# Mutating a minibinder against a YCII-related domain-containing protein

The target was a bacterial YCII-related domain-containing protein.

Target sequence: MKSIFIFILLLSVCLTYGQTKDTINLNPNYDQSLADKLGGDDYGMKSYFLVILKTGTNTTTDRELISQSFRGHLYNIDKLVREGKLIVVGPLGENTMNYRGIFILNNIKTIEEAKELLLSDPAIKNSFLDYDVISWYGSAALPEYLPYSDKIWKLKP

Starting binder sequence: SLSGGGIFNEADLEEYAKELIAYIKELIAAKKRYRSGEMSEEDYVKFMTENSRQLMEDLYVAEHLFDVFGKKNPTLKRLYKKIQRLARELRQ

Co-folded model of the target and the binder:
Amino acid sequence: MKSIFIFILLLSVCLTYGQTKDTINLNPNYDQSLADKLGGDDYGMKSYFLVILKTGTNTTTDRELISQSFRGHLYNIDKLVREGKLIVVGPLGENTMNYRGIFILNNIKTIEEAKELLLSDPAIKNSFLDYDVISWYGSAALPEYLPYSDKIWKLKP
Amino acid sequence: SLSGGGIFNEADLEEYAKELIAYIKELIAAKKRYRSGEMSEEDYVKFMTENSRQLMEDLYVAEHLFDVFGKKNPTLKRLYKKIQRLARELRQ
Repeated sequence: MKSIFIFILLLSVCLTYGQTKDTINLNPNYDQSLADKLGGDDYGMKSYFLVILKTGTNTTTDRELISQSFRGHLYNIDKLVREGKLIVVGPLGENTMNYRGIFILNNIKTIEEAKELLLSDPAIKNSFLDYDVISWYGSAALPEYLPYSDKIWKLKP
Repeated sequence: SLSGGGIFNEADLEEYAKELIAYIKELIAAKKRYRSGEMSEEDYVKFMTENSRQLMEDLYVAEHLFDVFGKKNPTLKRLYKKIQRLARELRQ
């Protein structure tokens, strides 16, 4: 009788301690529907491709080709943004590596697919821009900033 | 406009830089008029939006040309740094 009460009390205390220690780490804000929609893993993360744009090797003095290529670059950015494939884009500040800007590509499965996508850009195709592309592990919620970013500009970026 | 064909040299790049500087200064002047109340928000947004794509193209072209052709020339280097400074001022 005394041993049964001790076992019941010890089990109750262990369950309380165990529950306190084991269940503290559950995320009370977890939204499975949103995680599934965004394609996040158990950490709420996914793989993207980071593209670092840099000065290309083409040294032509053909001003029409240069201008047409960078005009096409801007058009290609707009197209990739509309398609949901380009979710972060922006120029880099002054630096000594000839780095010009970054892209973050979304829903691109392989580095070969990323490289093929980049060749559709006339500035890259004509070697006025070169690039490095590498996988980047980030929040699956990263694209969710886009609706908010669209609410905060007076001048369309 | 930079759409002229033909051979591009350092004198052409210097002229281009000066024209781009003048262009950015015109946009800065419009922003100053807006902030002083001399220009309505609607007129300011219309003017800036109409110039946004051309400015972006010109800045990309300038970055490429000065990186490729301008690093060794102190005058071109100084002019490009001025372009960068004015572009930052326009954004602020």

Every structure and outcome described here was predicted by computation, and none was measured in an experiment.

1. The first candidate changed F to M at position 8 of the starting binder, which served as the initial baseline. F8 sat in a loop near the binder's N-terminus and rested against target T61 and R63. The prediction was that, if this mutation were made, binding would probably improve. M8 kept both contacts and added hydrogen bonding to target T61, including a bond between the two backbones. Binder I7 also settled against target D62, and binder H64 hydrogen-bonded to the backbone of target N58. The more flexible methionine may have let the loop lie closer to the target than the rigid ring allowed. This candidate became the baseline.

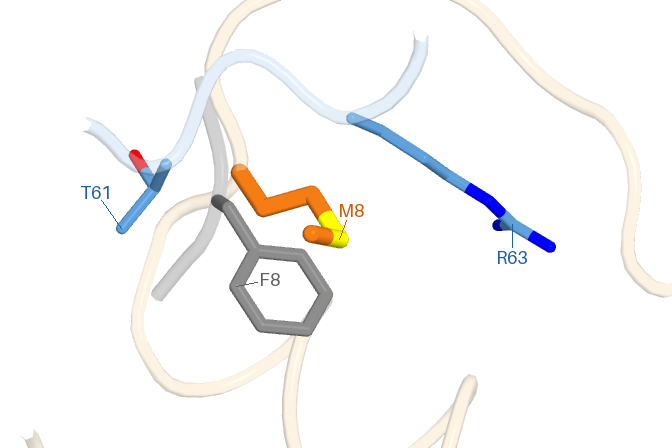
F to M at binder position 8, with the old side chain in gray, the new one in orange, and target T61 and R63 in blue. Here and below, any dashes link polar atoms that lie close in one sampled model; the text goes by what most predictions agree on, which may be fewer bonds.

2. This candidate changed K to R at position 81, in the binder's third helix, where the lysine formed a salt bridge with target E94. Carrying this mutation, the binder was predicted to bind much like the baseline. R81 kept the positive charge but made no lasting contact with the target, which suggested that the salt bridge contributed little. The mutation was not kept.

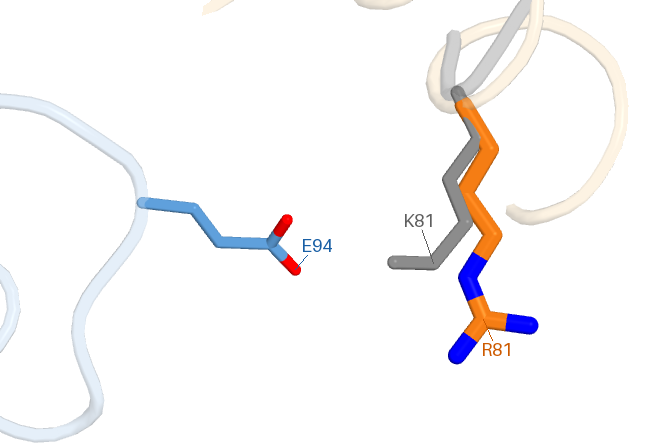
K to R at binder position 81, shown with target E94.

3. Two mutations came together: G to K at position 4, in the N-terminal loop, and S to N at position 52, in the second helix. G4 had only grazed target R63 and E64, and S52 had been just within reach of target K156. Of the two, the baseline and this candidate, the better predicted binder was the candidate. N52 formed a hydrogen bond to the backbone of target K156, plausibly because its amide reached farther than the serine hydroxyl. K4 lay near target R71, a pairing of positive charges that offered no obvious benefit. Neither mutation was tested alone, so the gain belonged to the pair, and both entered the baseline.

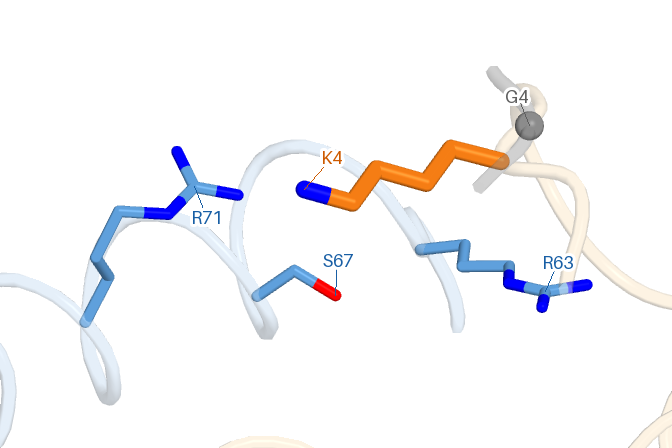
G to K at binder position 4, shown with target R63, S67 and R71.

4. The next candidate changed L to S at position 65 and F to G at position 69, both late in the second helix. L65 had lightly brushed target I66, while F69 had lain against target T61. If these mutations were made, the modelling indicated, binding would probably be compromised. S65 still only brushed I66, and G69 made no stable contact. Nearby interactions shifted: binder E57 and V61 engaged target S67, but binder M8 lost its packing against target T61, as did binder H64 against target F70. Removing hydrophobic bulk may have loosened this end of the interface, and glycine may also have destabilized the helix, although the two mutations could not be judged separately. The baseline was retained.

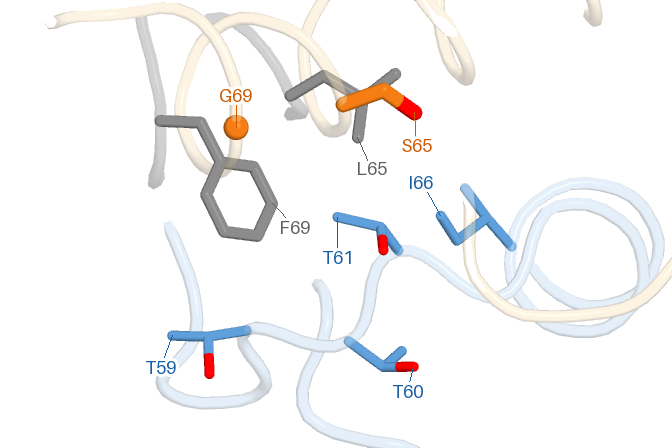
F to G at binder position 69 and L to S at position 65, shown with target T59, T60, T61 and I66.

5. This candidate combined G to M at position 6, in the loop, with E to R at position 57, in the second helix. The backbone of G6 had hydrogen-bonded to that of target R63. E57 had lain against target S67 and R71 and formed a salt bridge with the latter. Carrying both mutations, the binder was expected to bind worse than the baseline. M6 preserved the backbone bond and added contact with target E64. R57 rested against target F70 and R71, putting a positive charge beside the arginine that the glutamate had attracted. That charge reversal was the likelier cause of the decline, though no candidate isolated it. Neither mutation was carried forward.

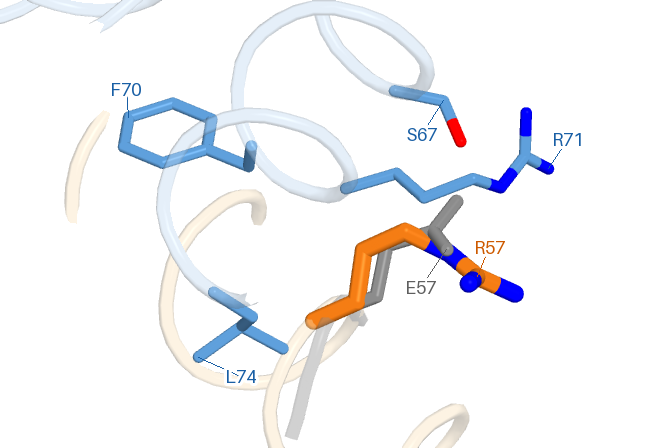
E to R at binder position 57, shown with target S67, F70, R71 and L74.

6. Here the mutation was H to R at position 64, in the second helix. H64 had nestled against target F70 and F128 while hydrogen-bonding to the backbones of target N58 and F128. Between the baseline and this candidate, the better predicted binder was the baseline, by a wide margin. The candidate could not be placed reliably on the target, so its new contacts were unknown. One reasonable inference was that a long, positively charged side chain fitted poorly into a site bordered by aromatic rings and close to target R100. The baseline kept H64.

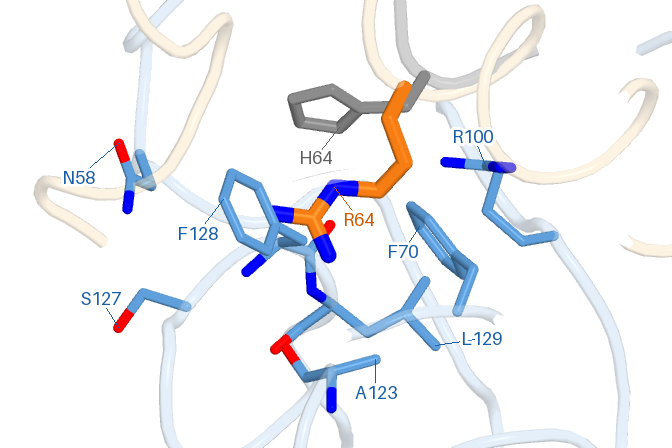
H to R at binder position 64, with the candidate laid onto the baseline's pose and shown with target residues including N58, F70, R100 and F128.

7. This candidate changed K to I at position 4, where the loop lysine had sat near the like charge of target R71. Were this mutation made, predicted binding would probably be about the same. I4 found no consistent partner on the target. Since removing the charge made little difference, the lysine seemed to be neither a serious source of repulsion nor specifically required. K4 stayed in the baseline.

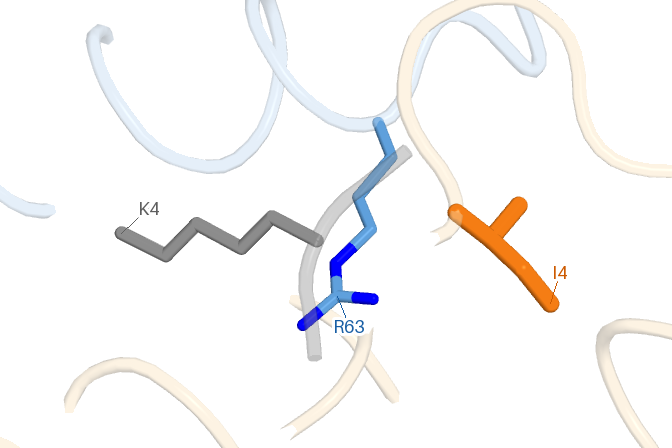
K to I at binder position 4, with the baseline laid onto the candidate's pose and shown with target R63.

8. Two mutations were made in the second helix, M to F at position 48 and H to E at position 64. M48 had leaned on target L155, and H64 had contacted target F70 and F128 along with the backbones of target N58 and F128. With both mutations, the binder was computed to bind about as well as the baseline. F48 still covered L155. E64 lay against target I66, F70 and F128 and formed a salt bridge with target R100, but lacked the histidine's backbone hydrogen bonds. Hydrogen bonds from binder N52 to target K156 and from binder D67 to target T55 also disappeared. Gains and losses may have balanced, and the positive charge of R100 could explain why glutamate was tolerated where arginine had not been. The baseline did not change.

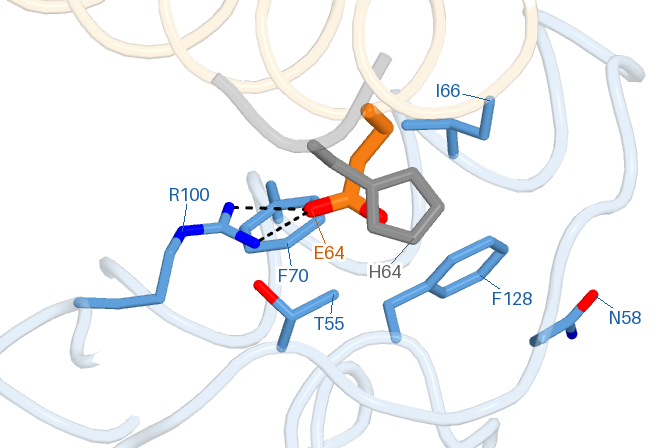
H to E at binder position 64, shown with target T55, N58, I66, F70, R100 and F128.

9. The mutation of K to R at position 81 recurred, now in a baseline containing K4 and N52. As before, the lysine in the third helix had formed a salt bridge with target E94. Of the baseline and the candidate, neither was predicted to be the better binder. This time R81 preserved the bridge. Similar outcomes with and without that interaction supported the view that it mattered little, and K81 was retained.

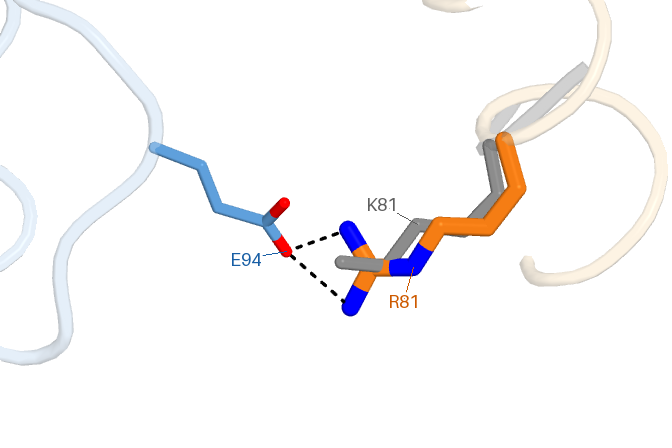
K to R at binder position 81, drawn beside target E94.

10. This candidate paired A to E at position 17, in the first helix, with R to P at position 53, in the second. A17 had no regular contact with the target, whereas R53 formed a salt bridge with target D78. If both mutations were made, binding was expected to be largely untouched. Neither E17 nor P53 engaged the target. Among the shifts elsewhere, binder E57 and V61 gained contact with target S67, and binder H64 exchanged its bond to the backbone of target N58 for one to T60. Proline usually strains a helix, and the contacts did not clearly explain why it was tolerated, but the D78 bridge appeared dispensable in this setting. Both mutations were set aside.

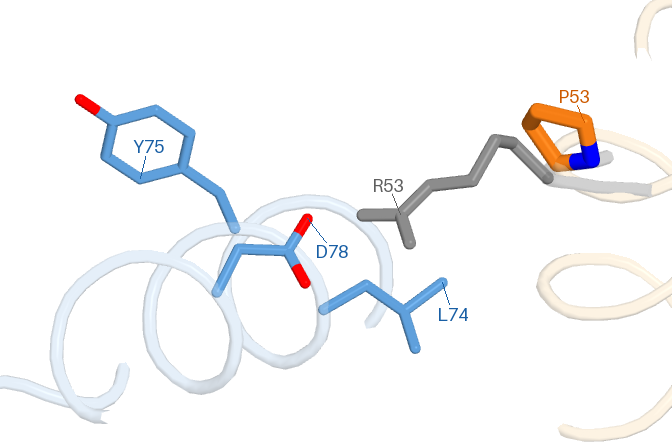
R to P at binder position 53, shown with target L74, Y75 and D78.

11. The next mutation was M to Y at position 56, in the second helix, where the methionine had rested on target L74. Bearing the tyrosine, the binder was predicted to bind like the baseline. Y56 lay against target P157 instead, and binder N52 and R53 also reached that residue, while binder Y34 lost its hydrogen bond to target K154. The larger ring seemed to trade one set of contacts for another of similar value. The baseline kept M56.

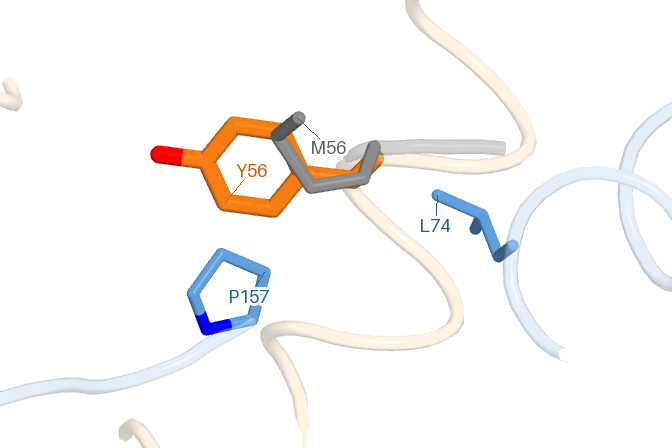
M to Y at binder position 56, shown with target L74 and P157.

12. This candidate changed F to L at position 69, where the ring had lain against target T61 at the end of the second helix. Of the two designs, the one predicted to bind the target better was the candidate. L69 kept the T61 contact, binder L65 joined it there, and binder V61 met target S67. Binder H64 bonded to the backbone of target T60 in place of N58, while binder M8 lost its packing on T61 and binder N52 its bond to target K156. Leucine may have let the helix seat more snugly while preserving hydrophobic contact that glycine could not supply. Similar shifts had appeared in candidates that brought no gain, however, so the contacts were only a partial explanation. This candidate became the baseline.

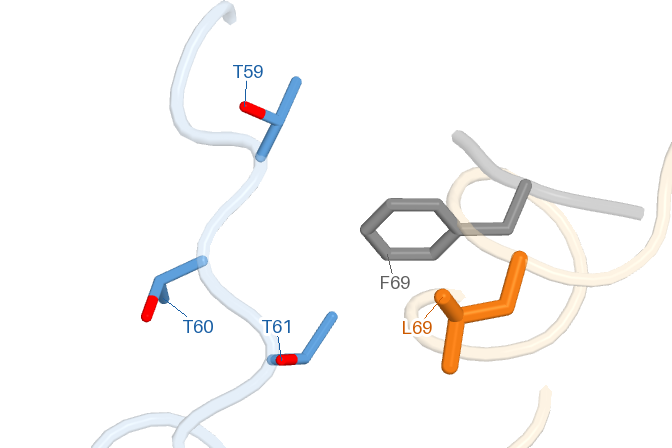
F to L at binder position 69, shown with target T59, T60 and T61.

13. The mutations here were I to L at position 7, in the loop, and Y to H at position 34, in the first helix. I7 had rested against target D62, and Y34 had hydrogen-bonded to target K154. If the pair were introduced, modelled binding would probably stay much as it was. L7 maintained the D62 contact, but H34 had no stable partner. Binder N52 regained its bond to the backbone of target K156, and binder H64 touched target T59. The tyrosine's hydrogen bond was apparently either minor or offset by these gains. Neither mutation was adopted.

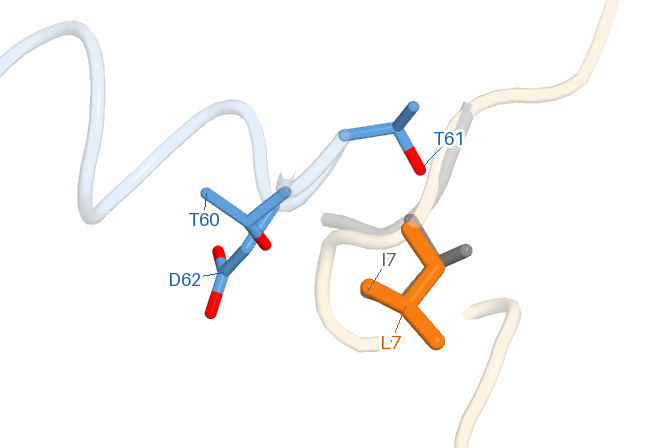
I to L at binder position 7, shown with target T60, T61 and D62.

14. This candidate combined R to P at position 53 with Y to T at position 60, both in the second helix. R53 had formed a salt bridge with target D78 and a hydrogen bond to the backbone of target P157. Y60 had spread across target F70, H73 and L74. Carrying these mutations, the binder was predicted to bind far worse than the baseline. P53 made no lasting contact, and the new threonine reached only F70. Binder M56 and E57 also lost their packing against target L74 and R71, respectively. Because P53 had been tolerated in candidate 10, loss of the broad aromatic ring was the likelier cause, although the proline may have compounded it. The baseline was retained.

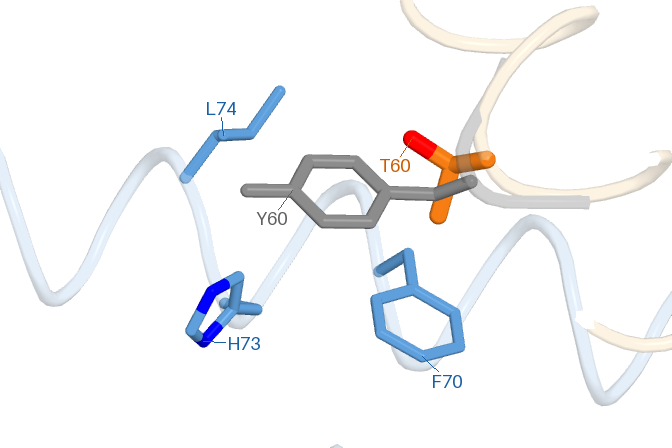
Y to T at binder position 60, shown with target F70, H73 and L74.

15. This candidate changed Y to W at position 44, in the second helix, where the tyrosine had leaned on target L155. Between the baseline and the candidate, the prediction favored neither as the better binder. W44 lay against the same leucine, suggesting that either aromatic ring could cover it and that extra bulk added little. Y44 was kept.

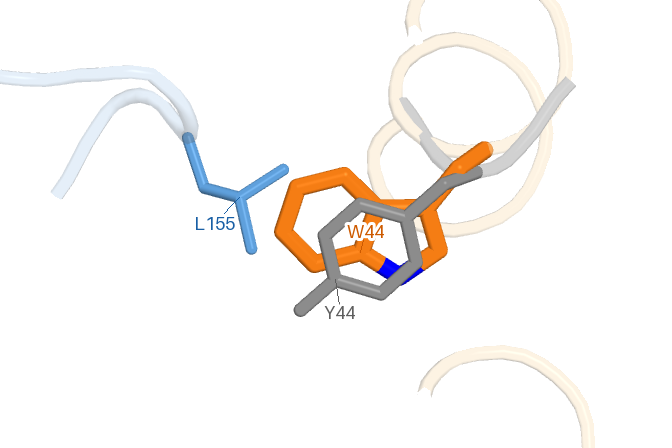
Y to W at binder position 44, shown with target L155.

The best design overall was candidate 12, which carried G to K at position 4, F to M at position 8, S to N at position 52 and F to L at position 69. It was predicted to bind far better than the starting binder, and its interface was modelled with confidence.

Final binder sequence: SLSKGGIMNEADLEEYAKELIAYIKELIAAKKRYRSGEMSEEDYVKFMTENNRQLMEDLYVAEHLFDVLGKKNPTLKRLYKKIQRLARELRQ

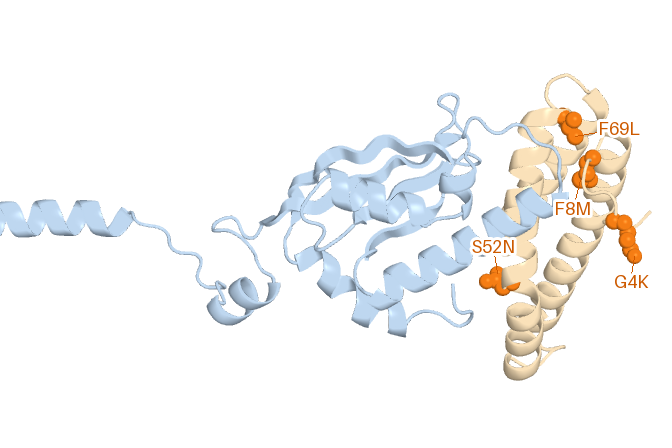
The whole final complex, with the target in pale blue, the binder in pale orange, and the side chains that differ from the start as orange spheres.

Taken together, the predictions favored a binder whose second helix carried most of the interface. They pointed to a large aromatic side chain at position 60, covering target F70, H73 and L74, and an acidic one at position 57, facing target R71, though both inferences came from paired mutations. At position 64, near target F128 and R100, they supported histidine and tolerated glutamate in a double mutant. Around target T61 they preferred aliphatic or flexible side chains to phenylalanine, with leucine at binder position 69 and methionine at position 8, in a loop whose backbone paired with the target's. Asparagine at position 52 was favored jointly with lysine at position 4, where isoleucine served about as well.

Target L155 accepted more than one bulky side chain at binder positions 44 and 48, and the salt bridges to target D78 and E94 appeared optional. The predictions argued against arginine at binder position 64 and, less directly, against a positive charge at position 57, a small side chain at position 60, or stripping the hydrophobic side chains from positions 65 and 69 together.